Biochemist: The target is a YbaK/aminoacyl-tRNA synthetase-associated domain-containing protein, with this sequence: MTMNLKKFLEENKIWHRFITKSRESGHTLESAELAGLDANRLAKSLVLLDEEKNAYLVIIPGPCKMNFEKARKGFGVKKLHLAPFEETKNYSGYEPGETPPIHHLVPMRTGLDKRFLQYETMYGGGGDKSLVVELKVADVVRLNKAIVSDFCSDS

The starting minibinder is: GELTDEELSQEMVLLYLEMMSEVRKREVEGKEERKEKKRELRAIFEELLAIKDSERKRIGYVLLKRLVKEEGMEPLEAAKKALAKVQN

Predicted structure:
Amino acid sequence: MTMNLKKFLEENKIWHRFITKSRESGHTLESAELAGLDANRLAKSLVLLDEEKNAYLVIIPGPCKMNFEKARKGFGVKKLHLAPFEETKNYSGYEPGETPPIHHLVPMRTGLDKRFLQYETMYGGGGDKSLVVELKVADVVRLNKAIVSDFCSDS
Amino acid sequence: GELTDEELSQEMVLLYLEMMSEVRKREVEGKEERKEKKRELRAIFEELLAIKDSERKRIGYVLLKRLVKEEGMEPLEAAKKALAKVQN
């Protein structure tokens, strides 16, 4: 099964803009530099699992380190851990480092970090290591039915 | 129908983002005035979203939505009225 973000965005008439990096990268902070973007506006989308293998998505700013305690509280669950990298594609449909903040293979309960609420648009993985996608924050919330909370470590 | 607590929070965030977009578009105001309004609007929204009593939070949301969407009230003014309604 092959995901096609561009086709999804066009067919559903979702406002977007693709930005080409100067070279390929799967690393969020490097990707912000290569695309000439504010790293705070470039999201990393992380797949988490609970003890029953239910999947959750957490969308946080590139410089931010995820806080698992805040994630557990935000979703109202007792335990969460990062999905093994080799398993993330089974949930998101994308390789790590390419994962957009919307359009995932398996529906997942999704959390968006509250810091994105200060922007009208945000950036995320474009479905390819050469691409970044720009999307409206409201569309990321709406299409994921996202909860919005603090998911980041203070430091 | 009635929204669950999670659905209510999602709708409040979506309404907030719409309101913030409207504040950004008001070209008549100076850059510093718009920045101050955005800061105030964000603070009020955080208070509204933090309301633990679901019924009071819902009342605030319904009023806010009516003021903005049906009556065309200026976003910061509407937010202040909605917060005042549900703080006590």

Structural biologist: All structures and binding effects here are computed predictions, not experimental measurements.

Biochemist: If the starting binder acquires L17F/R42K, which way does predicted binding move?

Structural biologist: Downward. On the binder's first helix, Phe17 meets the same target residues as the leucine: Leu117, Val137 and Ala138. On the second helix, Lys42 rests against target Leu117 and Gln118, where arginine only grazes Gln118. But binder Gln10 loses its hydrogen bond to the backbone of target Lys145, and binder Leu14 leaves target Val141. The larger ring may nudge the helix, though neither mutation is isolated.

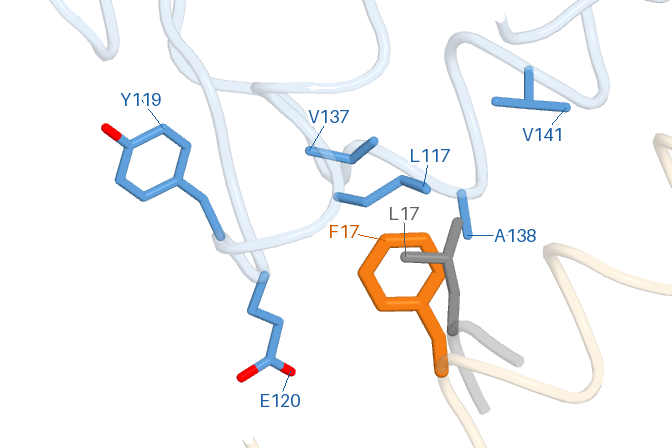
L17F near target Leu117, Val137 and Ala138, with the old side chain gray, the new one orange and target residues blue. In every panel, a dashed line is a polar contact in that particular model; the text follows the consensus of the predictions, so the two can differ.

Biochemist: Tell me whether L14W leaves predicted binding better or worse than the starting design.

Structural biologist: Far worse, with no reliable placement on the target. Leu14, in the first helix, lies against Ala138, Val141 and Arg142 of a target helix. Tryptophan is probably too bulky for that spot.

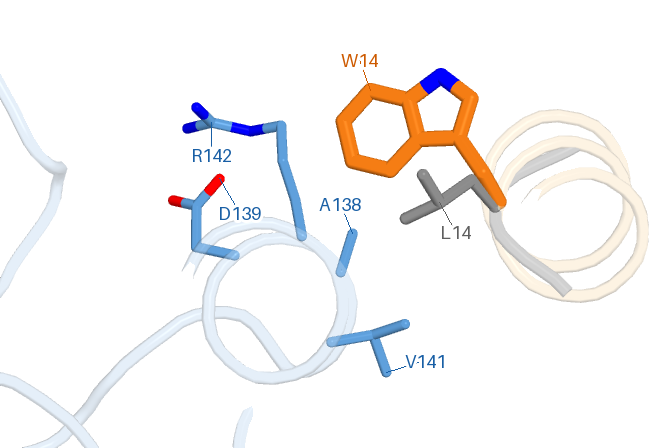
L14W beside target Ala138, Val141 and Arg142.

Biochemist: Does E6I/R24A push the modelled affinity up or down?

Structural biologist: Down. These positions flank the first helix's binding surface. Binder Glu6 forms a salt bridge with target Arg109 and leans on Ile147, whereas isoleucine merely brushes Ile147. Binder Arg24 hydrogen-bonds to the backbone of target Gln118 and lies against Glu120, while alanine makes no lasting contact. Either loss could matter.

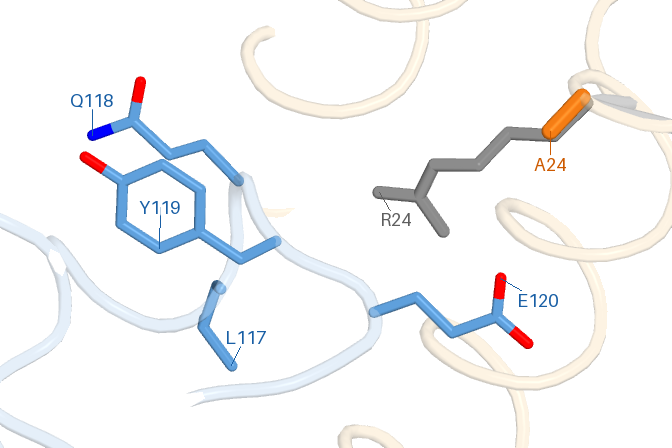
R24A with target Gln118, Tyr119 and Glu120.

Biochemist: Would Q10A/L17I/R24Q be worth keeping, going by the predictions?

Structural biologist: No, predicted binding falls sharply, and the binder finds no convincing position. Alanine cannot make Gln10's hydrogen bond, isoleucine branches closer to the backbone than Leu17, and glutamine lacks Arg24's reach and charge. With all three altered along the first helix, I can't single one out.

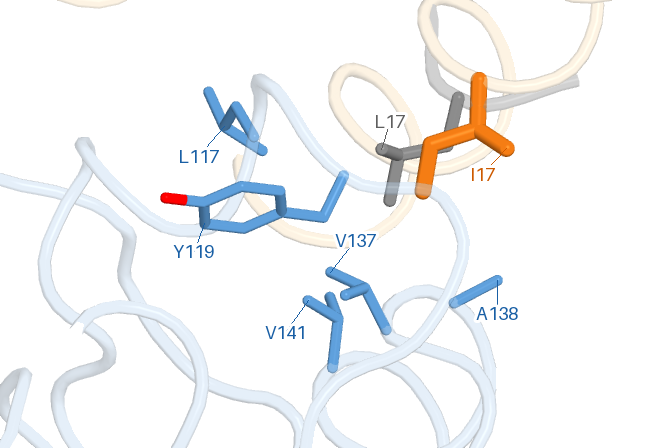
L17I among target Leu117, Val137 and Ala138.

Biochemist: Is R42F/L49Y a predicted improvement over the starting design?

Structural biologist: Yes, and it becomes the best design so far. Both positions are on the binder's second helix. Phe42 lies against target Leu117 and Gln118, which the arginine hardly engages. Leu49 has no lasting contact, but Tyr49 reaches target Val148, touching it and hydrogen-bonding to its backbone. Binder Phe45 also meets Leu117, binder Tyr16 bonds to that residue's backbone, and binder Arg24 gains a salt bridge with target Glu120. The second helix seems to become a fuller partner, though the two mutations share the credit.

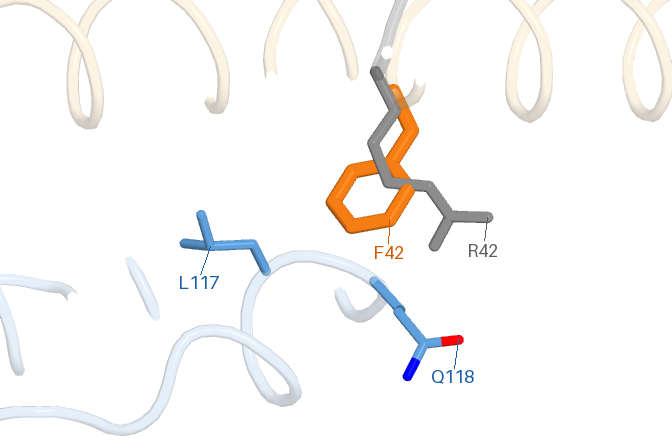
R42F beside target Leu117 and Gln118.

Biochemist: Suppose that design acquires Y16F/L17A/E46I. Where does predicted binding go?

Structural biologist: Steeply downward, with no dependable model of the complex. Phenylalanine lacks the hydroxyl of binder Tyr16, and isoleucine cannot keep the salt bridge from Glu46, on the second helix, to target Lys114. Alanine removes most of the side chain with which Leu17 covers target Leu117, Val137 and Ala138. I suspect that hydrophobic gap, but the effects aren't separated.

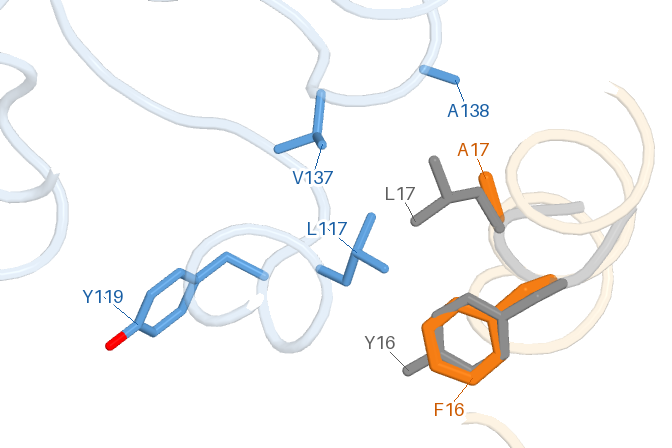
L17A and Y16F near target Leu117, Val137 and Ala138.

Biochemist: Does V13F make predicted binding better or worse than the best design so far?

Structural biologist: Much worse, and the binder's placement becomes uncertain. Val13, on the first helix, nestles against target Val141 and Val148. A compact hydrophobic group suits those neighbors, and there is probably no room for a ring.

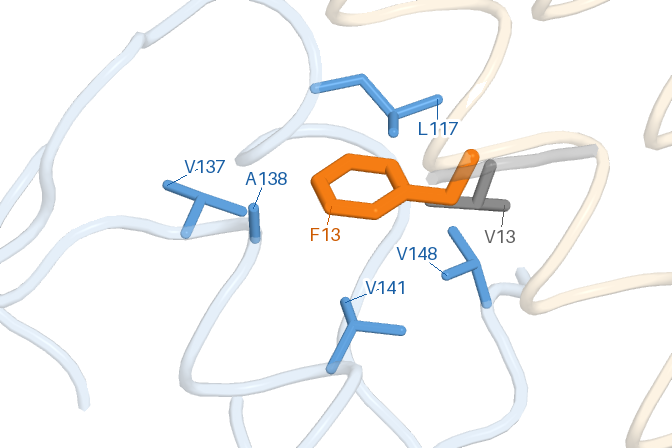
V13F with target Val141 and Val148.

Biochemist: What's your view on Q10V: expected affinity up or down?

Structural biologist: Up, so it carries forward alongside R42F/L49Y. Val10 still touches target Lys145, but gives up glutamine's backbone hydrogen bond and its contact with Ala146. Binder Leu14 now meets target Arg142, and binder Phe42 reaches target Lys114. Meanwhile, binder Glu6 lets go of target Arg109 and Ile147, and binder Tyr16 loses its hydrogen bond. A small nonpolar residue may let the helices settle better, although this mixed exchange doesn't fully explain the gain.

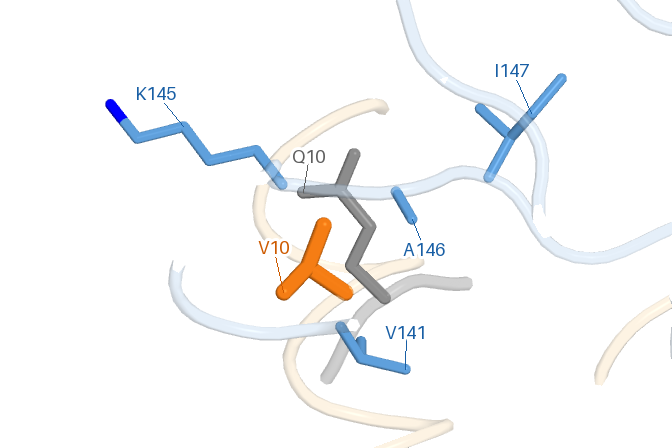
Q10V near target Val141, Lys145 and Ala146.

Biochemist: If Y16Q/L17F/Y49A were adopted, would it be worth keeping?

Structural biologist: No, modelled binding declines heavily. Binder Gln16 loses the tyrosine's contact with target Leu117, and Ala49 no longer reaches target Val148. Phe17 keeps the leucine's partners. Binder Glu6 regains its contacts, but the salt bridge from binder Glu46 to target Lys114 goes, as does binder Arg24's backbone hydrogen bond. Removing two aromatic contacts is a plausible cause, and Phe17 may contribute.

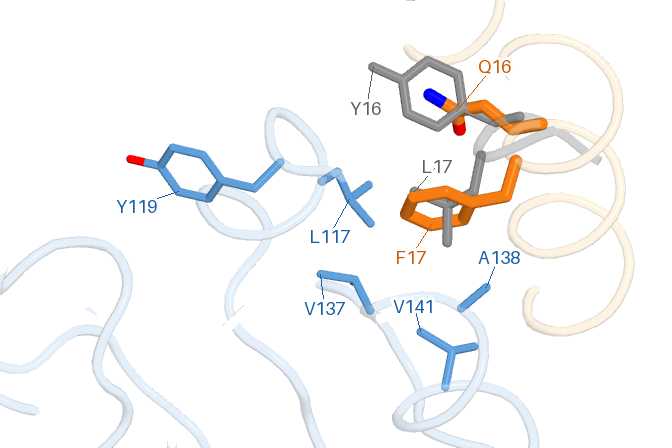
L17F and Y16Q with target Leu117, Val137 and Ala138.

Biochemist: Is V10D/E47G expected to improve on the best design so far?

Structural biologist: No, it's a large predicted step backward, without a trustworthy bound arrangement. Aspartate might seem a match for target Lys145, but it puts a charge where valine makes nonpolar contact, also near target Val141. Binder Glu47 has no consistent target contact, yet glycine could destabilize the second helix. Either might be responsible.

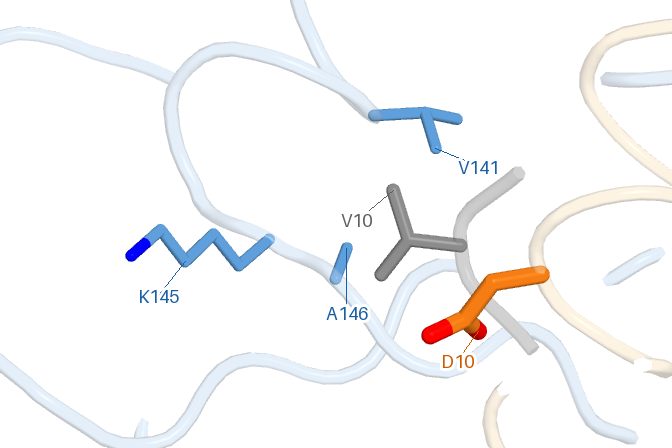
V10D near target Val141, Lys145 and Ala146.

Biochemist: With V10I/L14K/L17K, which direction does computed binding take?

Structural biologist: Far downward, and no clear binding position emerges. Isoleucine only modestly enlarges Val10. The lysines, however, replace the binder leucines covering target Leu117, Val137, Ala138 and Val141, and Lys14 would also neighbor the positive target Arg142. Burying those charges is the likeliest problem, so this says little about Ile10.

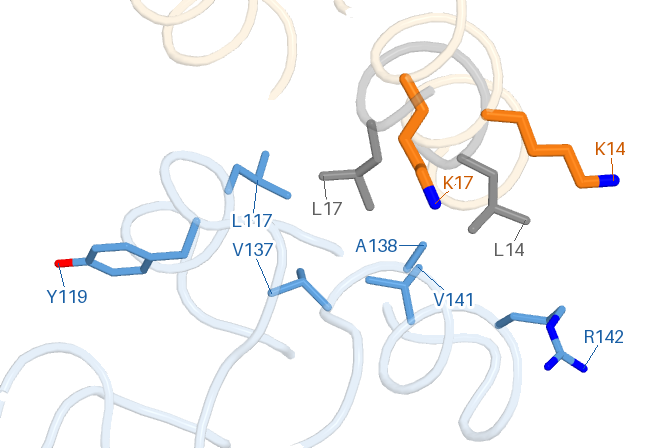
L17K and L14K with target Leu117, Val137, Ala138, Val141 and Arg142.

Biochemist: Tell me whether E74D is predicted to bind better or worse.

Structural biologist: Neither; predicted binding looks about equal, and the mutation isn't kept. Position 74 is in a binder loop, where neither acidic side chain engages the target.

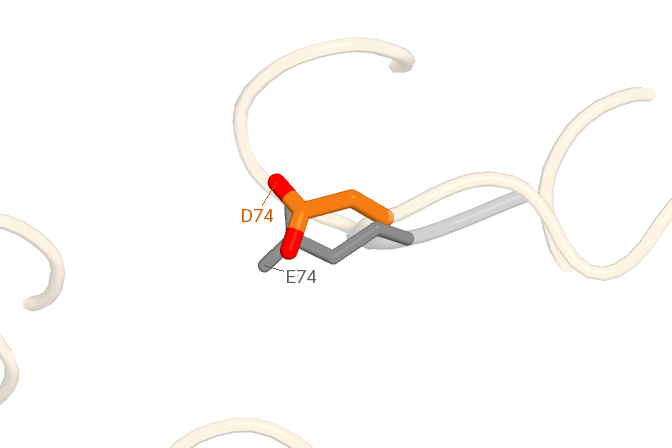
E74D, with no target residue close enough to be drawn.

Biochemist: Does Y16F/E40Q/L63Y raise or lower the modelled affinity?

Structural biologist: It raises it, making this the best design so far. Binder Phe16 keeps the ring against target Leu117, dropping a hydroxyl when position 16 already has no hydrogen bond to the target. Binder Val13 now also touches Leu117, and binder Ser21 hydrogen-bonds to target Glu120. Positions 40 and 63, on the binder's second and third helices, make no lasting target contact before or after. Phe16 is the natural candidate, but the others could act through the fold.

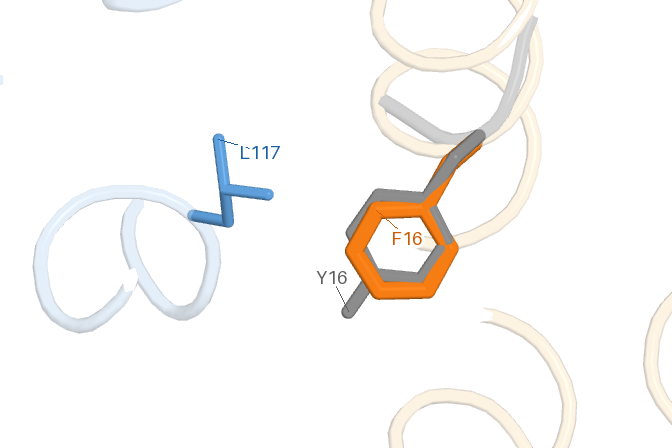
Y16F beside target Leu117.

Biochemist: Would E27K be worth adding for binding purposes?

Structural biologist: Not especially; predicted binding barely changes, so Glu27 stays. The charge is reversed in a binder loop, where neither residue holds a contact with the target.

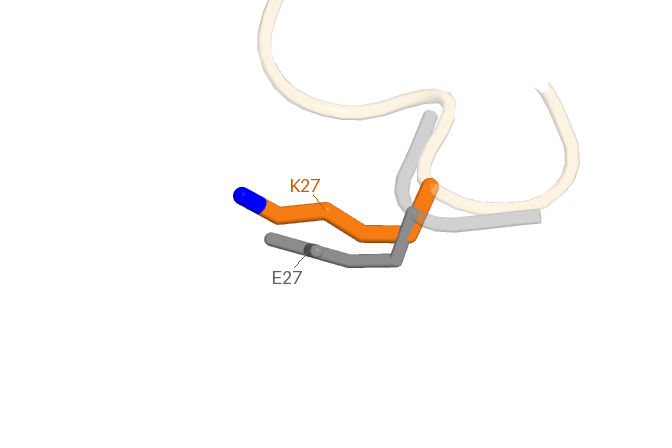
E27K, with no target residue near enough to show.

Biochemist: Is L17H/E46Q a predicted improvement over the best design so far?

Structural biologist: No, it's predicted to be much weaker, and the binder shifts on the target. His17 hydrogen-bonds to the backbones of target Leu117 and Tyr119 and still touches Val137, but loses the leucine's packing with Leu117 and Ala138. Gln46 trades the salt bridge with target Lys114 for a hydrogen bond. Binder Val13 leaves target Val141 and Val148, and binder Val10 moves from target Lys145 to Arg142. The new hydrogen bonds apparently don't make up for the disturbed hydrophobic fit and lost charge pair.

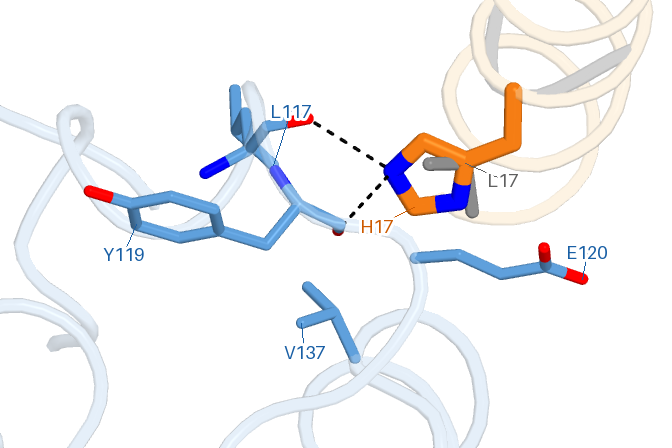
L17H with target Leu117, Tyr119, Glu120 and Val137, the old binder laid onto the new pose.

Biochemist: Which design comes out best overall?

Structural biologist: The one carrying Q10V/Y16F/E40Q/R42F/L49Y/L63Y. It is predicted to bind far better than the start, with a confidently modelled interface. Its sequence is: GELTDEELSVEMVLLFLEMMSEVRKREVEGKEERKEKKRQLFAIFEELYAIKDSERKRIGYVYLKRLVKEEGMEPLEAAKKALAKVQN

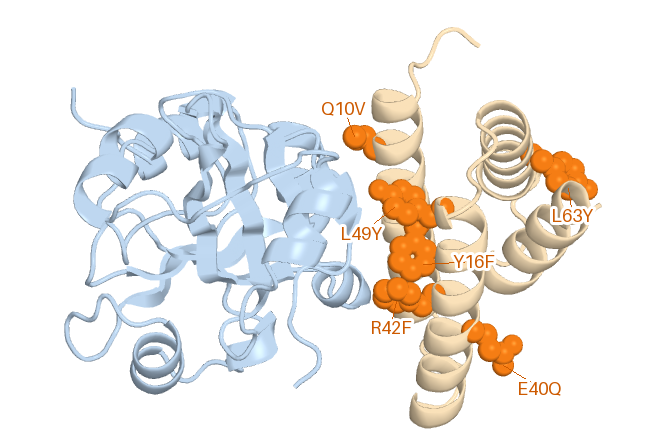
The final complex, with the target pale blue, the binder pale orange and side chains that differ from the start as orange spheres.

Biochemist: So what does this target want from a binder?

Structural biologist: The predictions favor a closely fitted hydrophobic face. On the binder's first helix, Val13, Leu14 and Leu17 cover target Leu117, Val137, Ala138, Val141 and Val148, with a small nonpolar Val10 against target Lys145. They also favor aromatic residues around that core: binder Phe16 and Phe42 on target Leu117, and binder Tyr49 bonding to the backbone of target Val148, though each arrives with other mutations.

Polar contacts sit at the rim, where binder Ser21 and Arg24 meet target Glu120 and binder Glu46 pairs with target Lys114. The salt bridge from binder Glu6 appears dispensable, and the loop mutations at 27 and 74 offer no predicted gain.

The clearest thing to avoid is a large ring at binder position 13 or 14. Every mutant replacing Leu17 is also predicted to bind worse, although none changes it alone. The predictions favor keeping that leucine and leaving charged or polar side chains out of the hydrophobic center.